# A minibinder against the exposed β-sheet of YjhB

The surface covered on the target, the NUDIX-family ADP-ribose pyrophosphatase YjhB from Streptosporangiaceae, comprised an open strand edge and a valine-rich sheet face bordered by arginine. A 90-residue binder met it with its third strand and second helix.

Target: MDGTSMTDDRIVGVGVVLTAPDGRILLGERIKDGEDPSWCLPGGAVEAGEGFEAAAVRELGEETGIRDAGPPRTVAVVLDHPGGAVRVTAAVAMALGATEPVVTEPRVFRSWRWFAPGALPSPLFPATAHLLAAPGGPPAARYPVADGA

Starting binder: MSKEEKERIAEEVVKELAELLSEDAEISIEDLGEDGVKVSAMLEKPVEDLVDFLVELFKSYERRGLEVEIITLRRDGDGSRLSVKLKPRR

The predicted pose of the binder on its target:
């Protein structure tokens, strides 16, 4: 599905902000066909009848093999409109358990790596950038004031 | 964007938020210089049907001719902070 130019339906998705005990967050090297490479949170589309937190748990497991992360908590929801299509993306925070991430979908993600919130890689996938922007950064990063200085 | 245009946009967004929220929300306005204007409101109650709420808010601003860059709803203590960032009119 091309997705963004279809009927008037919105695109609804989640990004999982998985935080390690040292405060770093997980990002994947996204290499999906037809897209320029970028860094992206684990996540994906919310399925019919599914809430944000259920989608986050499902997507985290499918993409990284992690199924023992702490309880999901929706911490932000962002609406933007890339190319005129309405997109709603939720940031769902989860704490890392004992399982380390593995690449389960090598045609979509080349690697999983940990980053400090103040040293995020470039470029970020657009939805990820919106979810991680100050003051909308990861919960552990508090509220860096974007242009308030 | 001129100072007058920013003030007009801020007034329109504040009016729209006051009409939509139906609660005693504190609304604040931040001048972002060349990046436009950010209007924020603190919501004390959970938002029912959150996706529909955000989409309807976006459509309402678009129908009024306001150029919305991004709408963010972020958890803040026991409530939520709603933010609307308006683009410069370029």
């Amino acid at each position: 599905m091309d997705g963004t130019s279809m009927t008037d339906d919105r695109i609804v998705g989640v990004g999982v902000v998985l935080t390690a005990p040292d405060g770093r967050i997980l990002l994947g090297e996204r290499i999906k066909d037809g897209e320029d490479p970028s860094w992206c949170l684990p996540g994906g589309a919310v399925e019919a009848g599914e809430g944000f937190e259920a989608a986050a748990v499902r997507e985290l497991g499918e993409e990284t093999g992690i199924r023992d992360a702490g309880p999901p908590r929706t911490v932000a929801v962002v609406l933007d409109h890339p190319g005129g299509a309405v997109r709603v993306t939720a940031a769902v925070a989860m704490a890392l358990g004992a399982t380390e991430p593995v690449v389960t979908e090598p045609r979509v993600f080349r690697s999983w790596r940990w980053f400090a919130p103040g040293a995020l890689p470039s470029p970020l996938f657009p939805a990820t950038a919106h979810l991680l922007a100050a003051p909308g950064g990861p919960p552990a990063a508090r509220y860096p004031v974007a242009d308030g200085a | 964007m001129s100072k007058e245009e920013k003030e007009r946009i801020a007034e329109e967004v504040v009016k729209e938020l006051a009409e939509l929220l139906s609660e005693d929300a504190e609304i604040s306005i931040e001048d972002l210089g060349e990046d436009g204007v950010k209007v924020s409101a603190m919501l004390e109650k959970p938002v029912e049907d959150l996706v529909d709420f955000l989409v309807e808010l976006f459509k309402s601003y678009e129908r009024r001719g306001l150029e919305v860059e991004i709408i963010t709803l972020r958890r803040d203590g026991d409530g939520s902070r709603l933010s609307v960032k308006l683009k410069p009119r370029r």

All structures and outcomes came from computation, not experiment. Each trial altered the best design so far, called the parent sequence. Residues belong to the binder unless assigned to the target.

## The sheet face and strand edge

Trial 1 changed two helix residues: Leu50, which rested on target Val77, to Phe, and Asp52, salt-bridged to target Arg10, to Asn. Predicted affinity was flagged as down. The binder shifted and Phe50 reached target Phe52, but neutral Asn52 lost the salt bridge, a plausible cost.

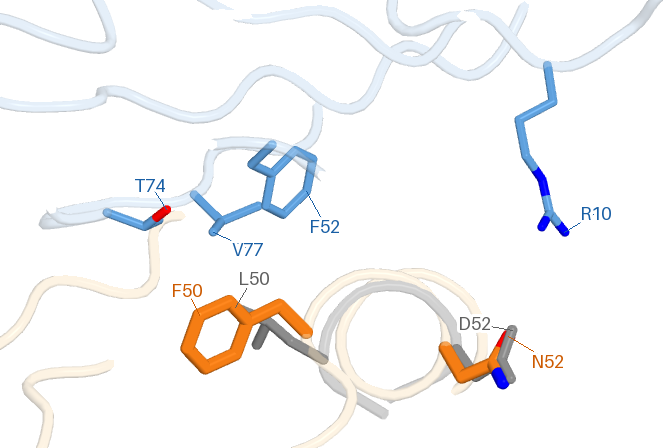
Leu50 to Phe and Asp52 to Asn near target Arg10, Phe52 and Val77, with old side chains gray, new ones orange and target residues blue. Only one of the repeated predictions is pictured each time, with dashes for its possible hydrogen bonds; the discussion ignores those that don't recur across predictions.

Trial 2 changed strand residues Ile70 to Val, Leu73 to Gln, Arg74 to Ala and noncontacting Asp76 to Val. Ile70 had touched target Val78 and His130, Leu73 target Val77, and Arg74 target Ala76. Computed affinity stood far below that of the parent sequence. Gln73 kept the backbone hydrogen bond, but Val70 and Ala74 only grazed the target, suggesting that strand pairing needed side-chain support.

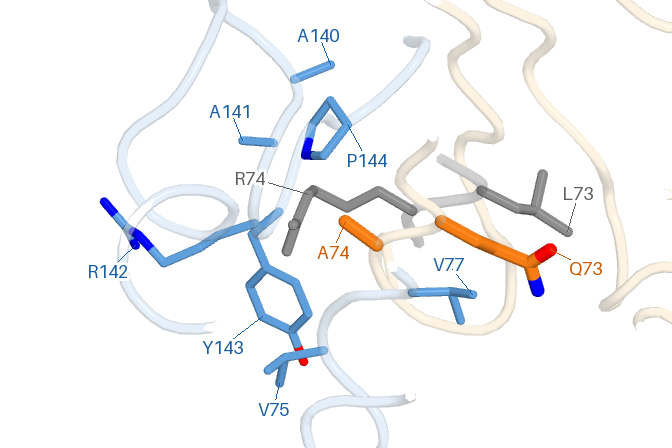
Arg74 to Ala and Leu73 to Gln near target Val75, Val77 and Tyr143.

Trial 3 changed noncontacting Leu32 to His, Leu50 to Val, Phe58 to Met and Val68 to Leu. Helix residue Phe58 had covered target Leu79, His81 and Val86, while loop residue Val68 hydrogen-bonded through its backbone to target His81. Modelled affinity seemed lower. Met58 and Leu68 preserved those contacts, but Val50 and Leu54 left target Val77, perhaps reflecting a poorly seated helix.

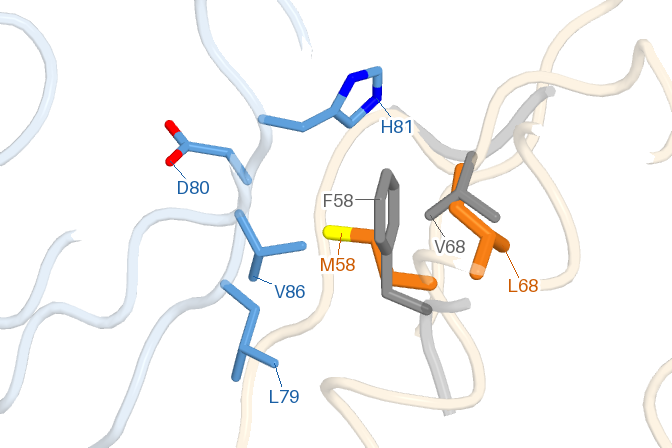
Phe58 to Met and Val68 to Leu near target Leu79, His81 and Val86.

Trial 4 changed Val55, which lay against target Arg10, to Glu, alongside Phe58 to Lys, Ile70 to Ser and Arg74 to Tyr. Afterwards, the binder was expected to bind much more loosely. It could not be placed reliably, possibly because three hydrophobic contact residues had become polar.

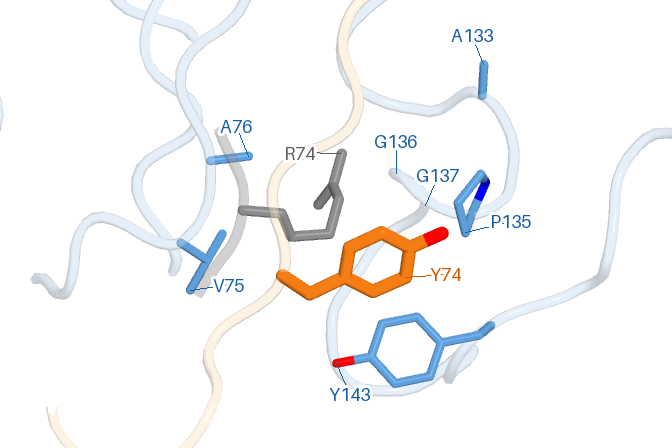
Arg74 to Tyr, superimposed on the earlier pose near target Ala76 and Pro135.

Trial 5 changed Asp52 to Gln, Leu54 to Lys, Thr72 to Trp and Arg75 to Glu. Leu54 had touched target Val77 and Leu79, Thr72 target Val78, and Arg75 target Arg73 and Val75. Predicted affinity was flagged as sharply down. Glu75 formed a salt bridge with target Arg73, but positions 52 and 54 disengaged. Placing lysine against hydrophobic surface probably contributed.

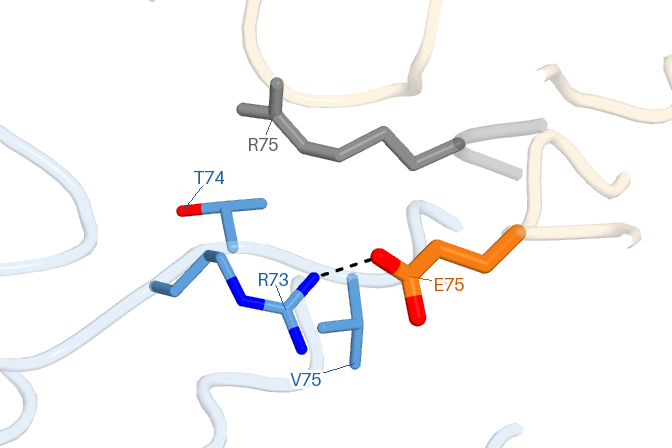
Arg75 to Glu beside target Arg73 and Val75.

Trial 6 changed noncontacting Val39 to Ile and Arg74, on target Ala76, to Tyr. Computed affinity stood about level with that of the parent sequence. The ring additionally reached target Pro135, apparently without net benefit.

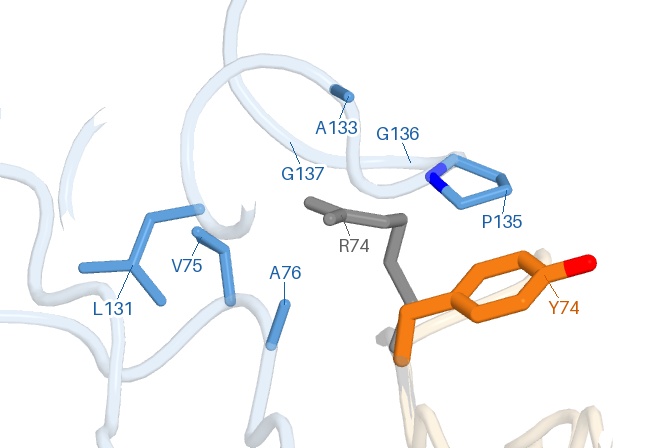
Arg74 to Tyr near target Ala76 and Pro135.

Trial 7 changed Phe58, over the sheet, to Val and Arg74 to Leu. The variant's modelled affinity appeared lower. Leu74 touched target Ala76 and Gly136, while Val58 retained only target Leu79, presumably being too short to span the patch.

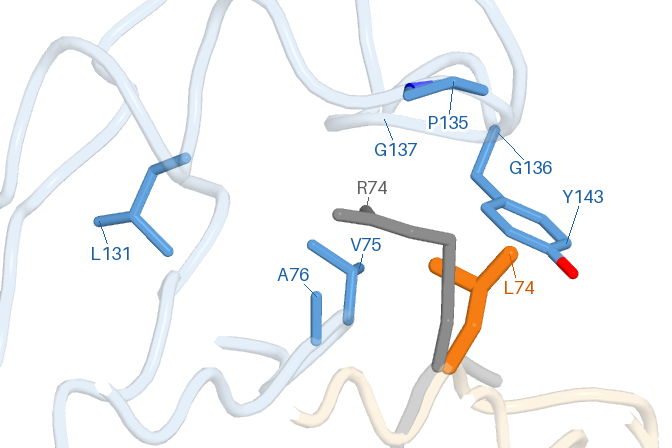
Arg74 to Leu near target Ala76 and Gly136.

Trial 8 changed Val51, nestled among target Arg10, Val12, Phe52 and Val88, to Ala, with Phe58 to Leu, Ile70 to Ser and Arg74 to Tyr. Looser binding was predicted. Leu58 still covered its patch, but Ala51 lost contact and Ser70 kept little, so the smaller side chains may have left gaps.

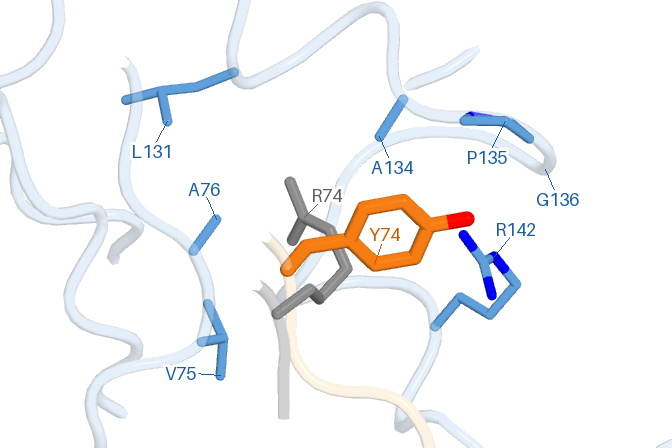
Arg74 to Tyr near target Ala134 and Pro135.

## The charged margins

Trial 9 changed Glu30, which brushed target Gly148, to Asp and Arg75, beside target Arg73, to Lys. Predicted affinity registered as down. Asp30 hydrogen-bonded to the backbone of target Ala140, and Lys75 still faced a like charge. The binder shifted, drawing Leu50 off target Val77 and Val51 off target Val12 and Val88, which may explain the decline.

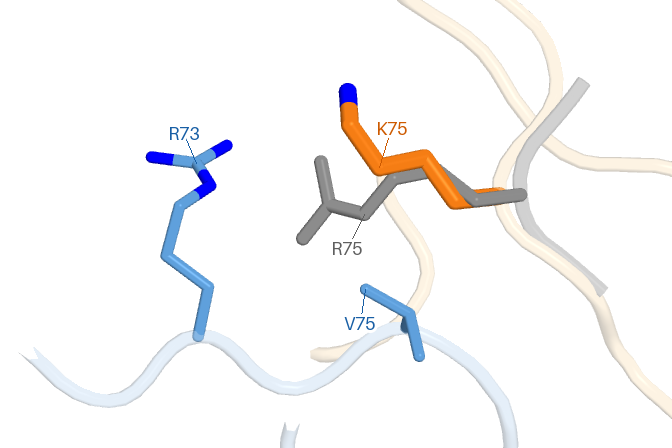
Arg75 to Lys beside target Arg73 and Val75.

Trial 10 changed Leu32 to Glu, Leu50 to Tyr, Asp52 to Gln and Leu54 to Arg, replacing partners of target Arg10, Val77 and Leu79. Computed affinity stood far below that of the parent sequence. No dependable binding arrangement emerged. As in trial 5, charge added at 54 and removed at 52 was a plausible cause.

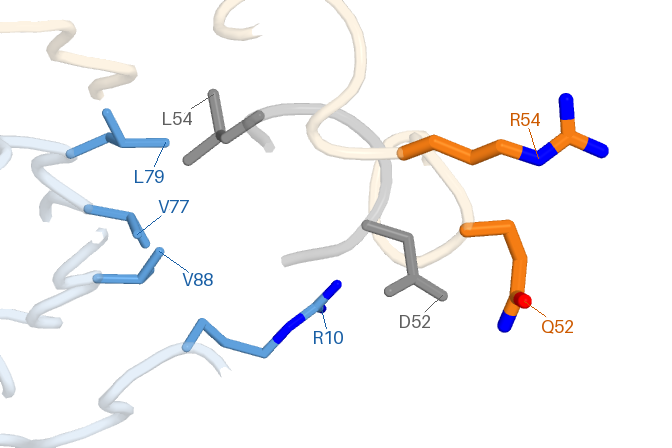
Leu54 to Arg and Asp52 to Gln, superimposed on the earlier pose near target Arg10, Val77 and Leu79.

Trial 11 changed Asp52, paired with target Arg10, to Glu and Arg74, on target Ala76, to Tyr. Modelled affinity seemed higher, and this variant became the parent sequence. In a shifted pose, Glu52 kept the salt bridge and Tyr74 added target Pro135. Since Tyr74 had brought no evident gain in trial 6, glutamate's longer reach may have mattered, although neither change was tested alone.

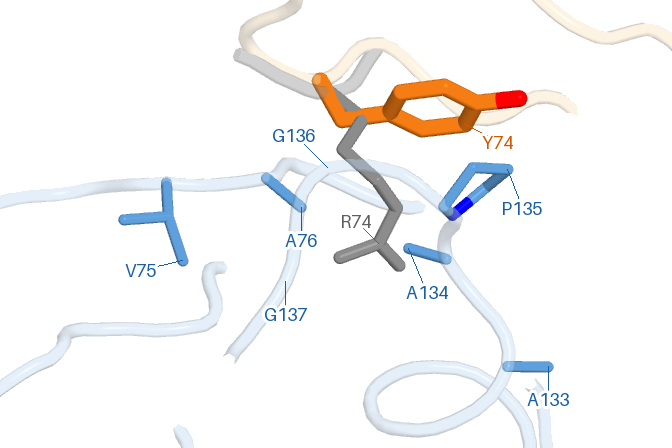
Arg74 to Tyr beside target Ala76, Ala134 and Pro135.

Trial 12 changed Leu54, on target Val77 and Leu79, to Phe and Tyr74, on target Ala76 and Pro135, to Glu. The binder was expected to bind about as before, and neither change was kept. Both new residues made only glancing contact, but Val47 and Val51 settled onto target Val77, possibly compensating.

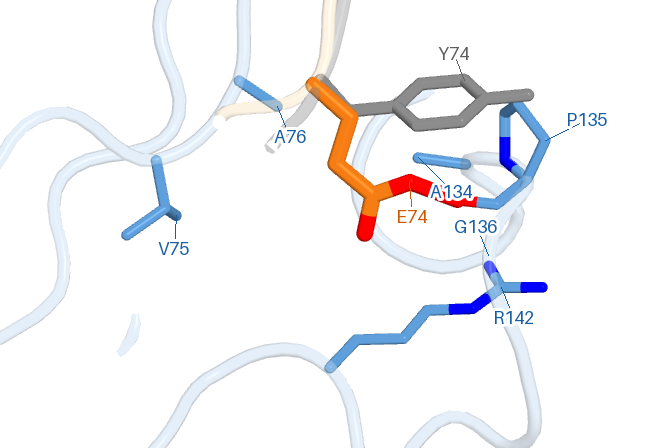
Tyr74 to Glu near target Ala76, Pro135 and Arg142.

## The target's C-terminal loop and adjoining sheet

Trial 13 changed Ala18 to Leu, Leu43 to Phe, Lys45 to His and Ser60 to Ala, all at positions without steady target contact. Predicted affinity was flagged as up, and all four entered the parent sequence. His45 only brushed target Tyr143, but Pro46 now lay against target Tyr143 and Pro144, and the Val47 backbone hydrogen-bonded to that tyrosine. The benefit was probably indirect, through repositioning of the binder's loop, and could not be assigned to one change.

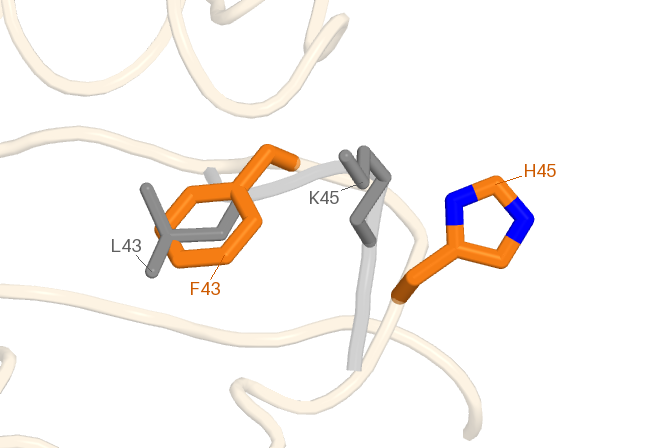
Lys45 to His and Leu43 to Phe, with the old binder superimposed on the new pose.

Trial 14 changed Leu54 to Ala, Val68 to Ile, Ile71 to Glu and Ser80 to Ala. Leu54 and Ile71 had both touched target Leu79, and Ser80 had hydrogen-bonded to target Tyr143. Computed affinity fell far below that of the parent sequence. The binder's placement became uncertain, perhaps because hydrophobic cover around target Leu79 was lost.

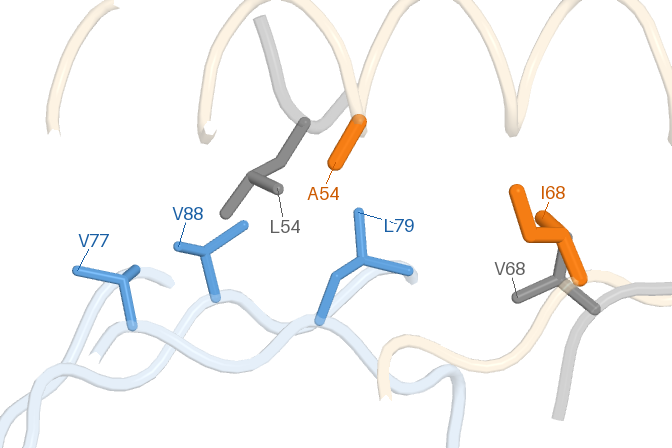
Leu54 to Ala and Val68 to Ile, superimposed on the earlier pose near target Val77, Leu79 and Val88.

Trial 15 changed Pro46, against target Tyr143 and Pro144, to Ser and noncontacting Ser83, in the fourth strand, to Arg. Modelled affinity appeared lower. Arg83 reached target Pro135, but Ser46 made no lasting contact, suggesting that the proline ring had been useful.

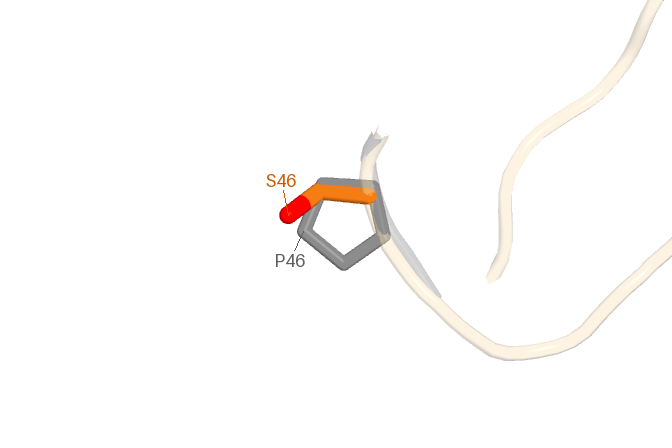
Pro46 to Ser, with the old binder superimposed on the new pose.

Trial 16 changed Ser83 to Arg and loop residue Pro88 to Lys, neither previously in steady contact. Much looser binding was predicted. Arg83 again met target Pro135, but the binder shifted, separating Pro46 and Val47 from target Tyr143. That loss may have been responsible, and either change could have caused it.

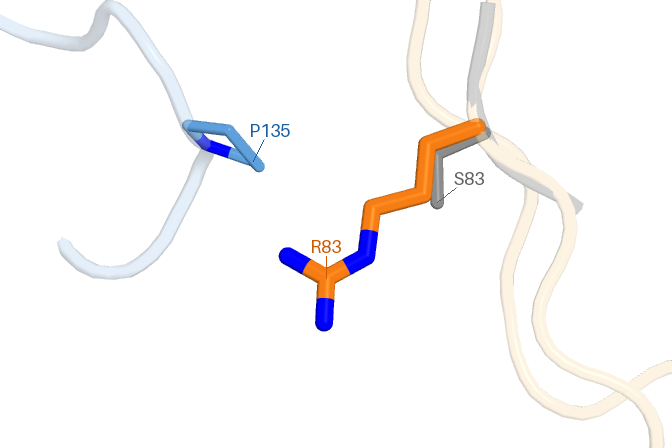
Ser83 to Arg beside target Pro135.

## The whole interface

The best design was that of trial 13, which carried Ala18 to Leu, Leu43 to Phe, Lys45 to His, Asp52 to Glu, Ser60 to Ala and Arg74 to Tyr.

Final binder: MSKEEKERIAEEVVKELLELLSEDAEISIEDLGEDGVKVSAMFEHPVEDLVEFLVELFKAYERRGLEVEIITLYRDGDGSRLSVKLKPRR

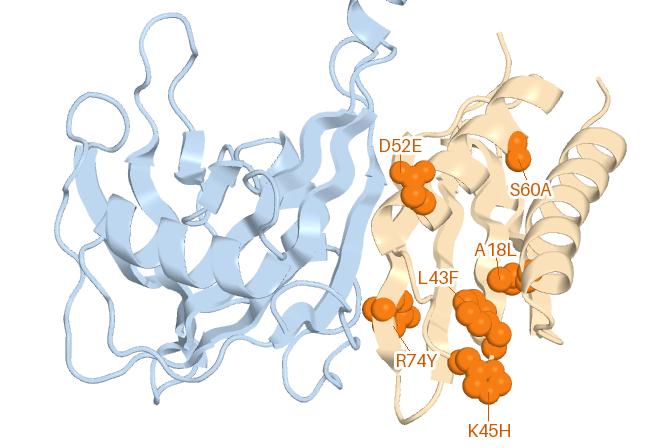
The final complex, with the target pale blue, the binder pale orange and side chains differing from the start as orange spheres.

The predictions favored a hydrophobic helix face over the target's sheet: valine at 51, a sizeable nonpolar residue at 54 and phenylalanine at 58, with an acid at 52 for target Arg10. They also favored backbone pairing of Ile71 and Leu73 with target Leu79 and Val77, supported by Ile70, while position 74 was more tolerant. Pro46, the Val47 backbone and the Ser80 hydroxyl extended the interface around target Tyr143.

Although changes were always tested in combination, the predictions argued against neutralizing position 52, placing charge at 54, 58 or 71, shrinking the hydrophobic contact residues, or introducing arginine at 83. Extra peripheral contacts seldom made up for losses on the sheet face.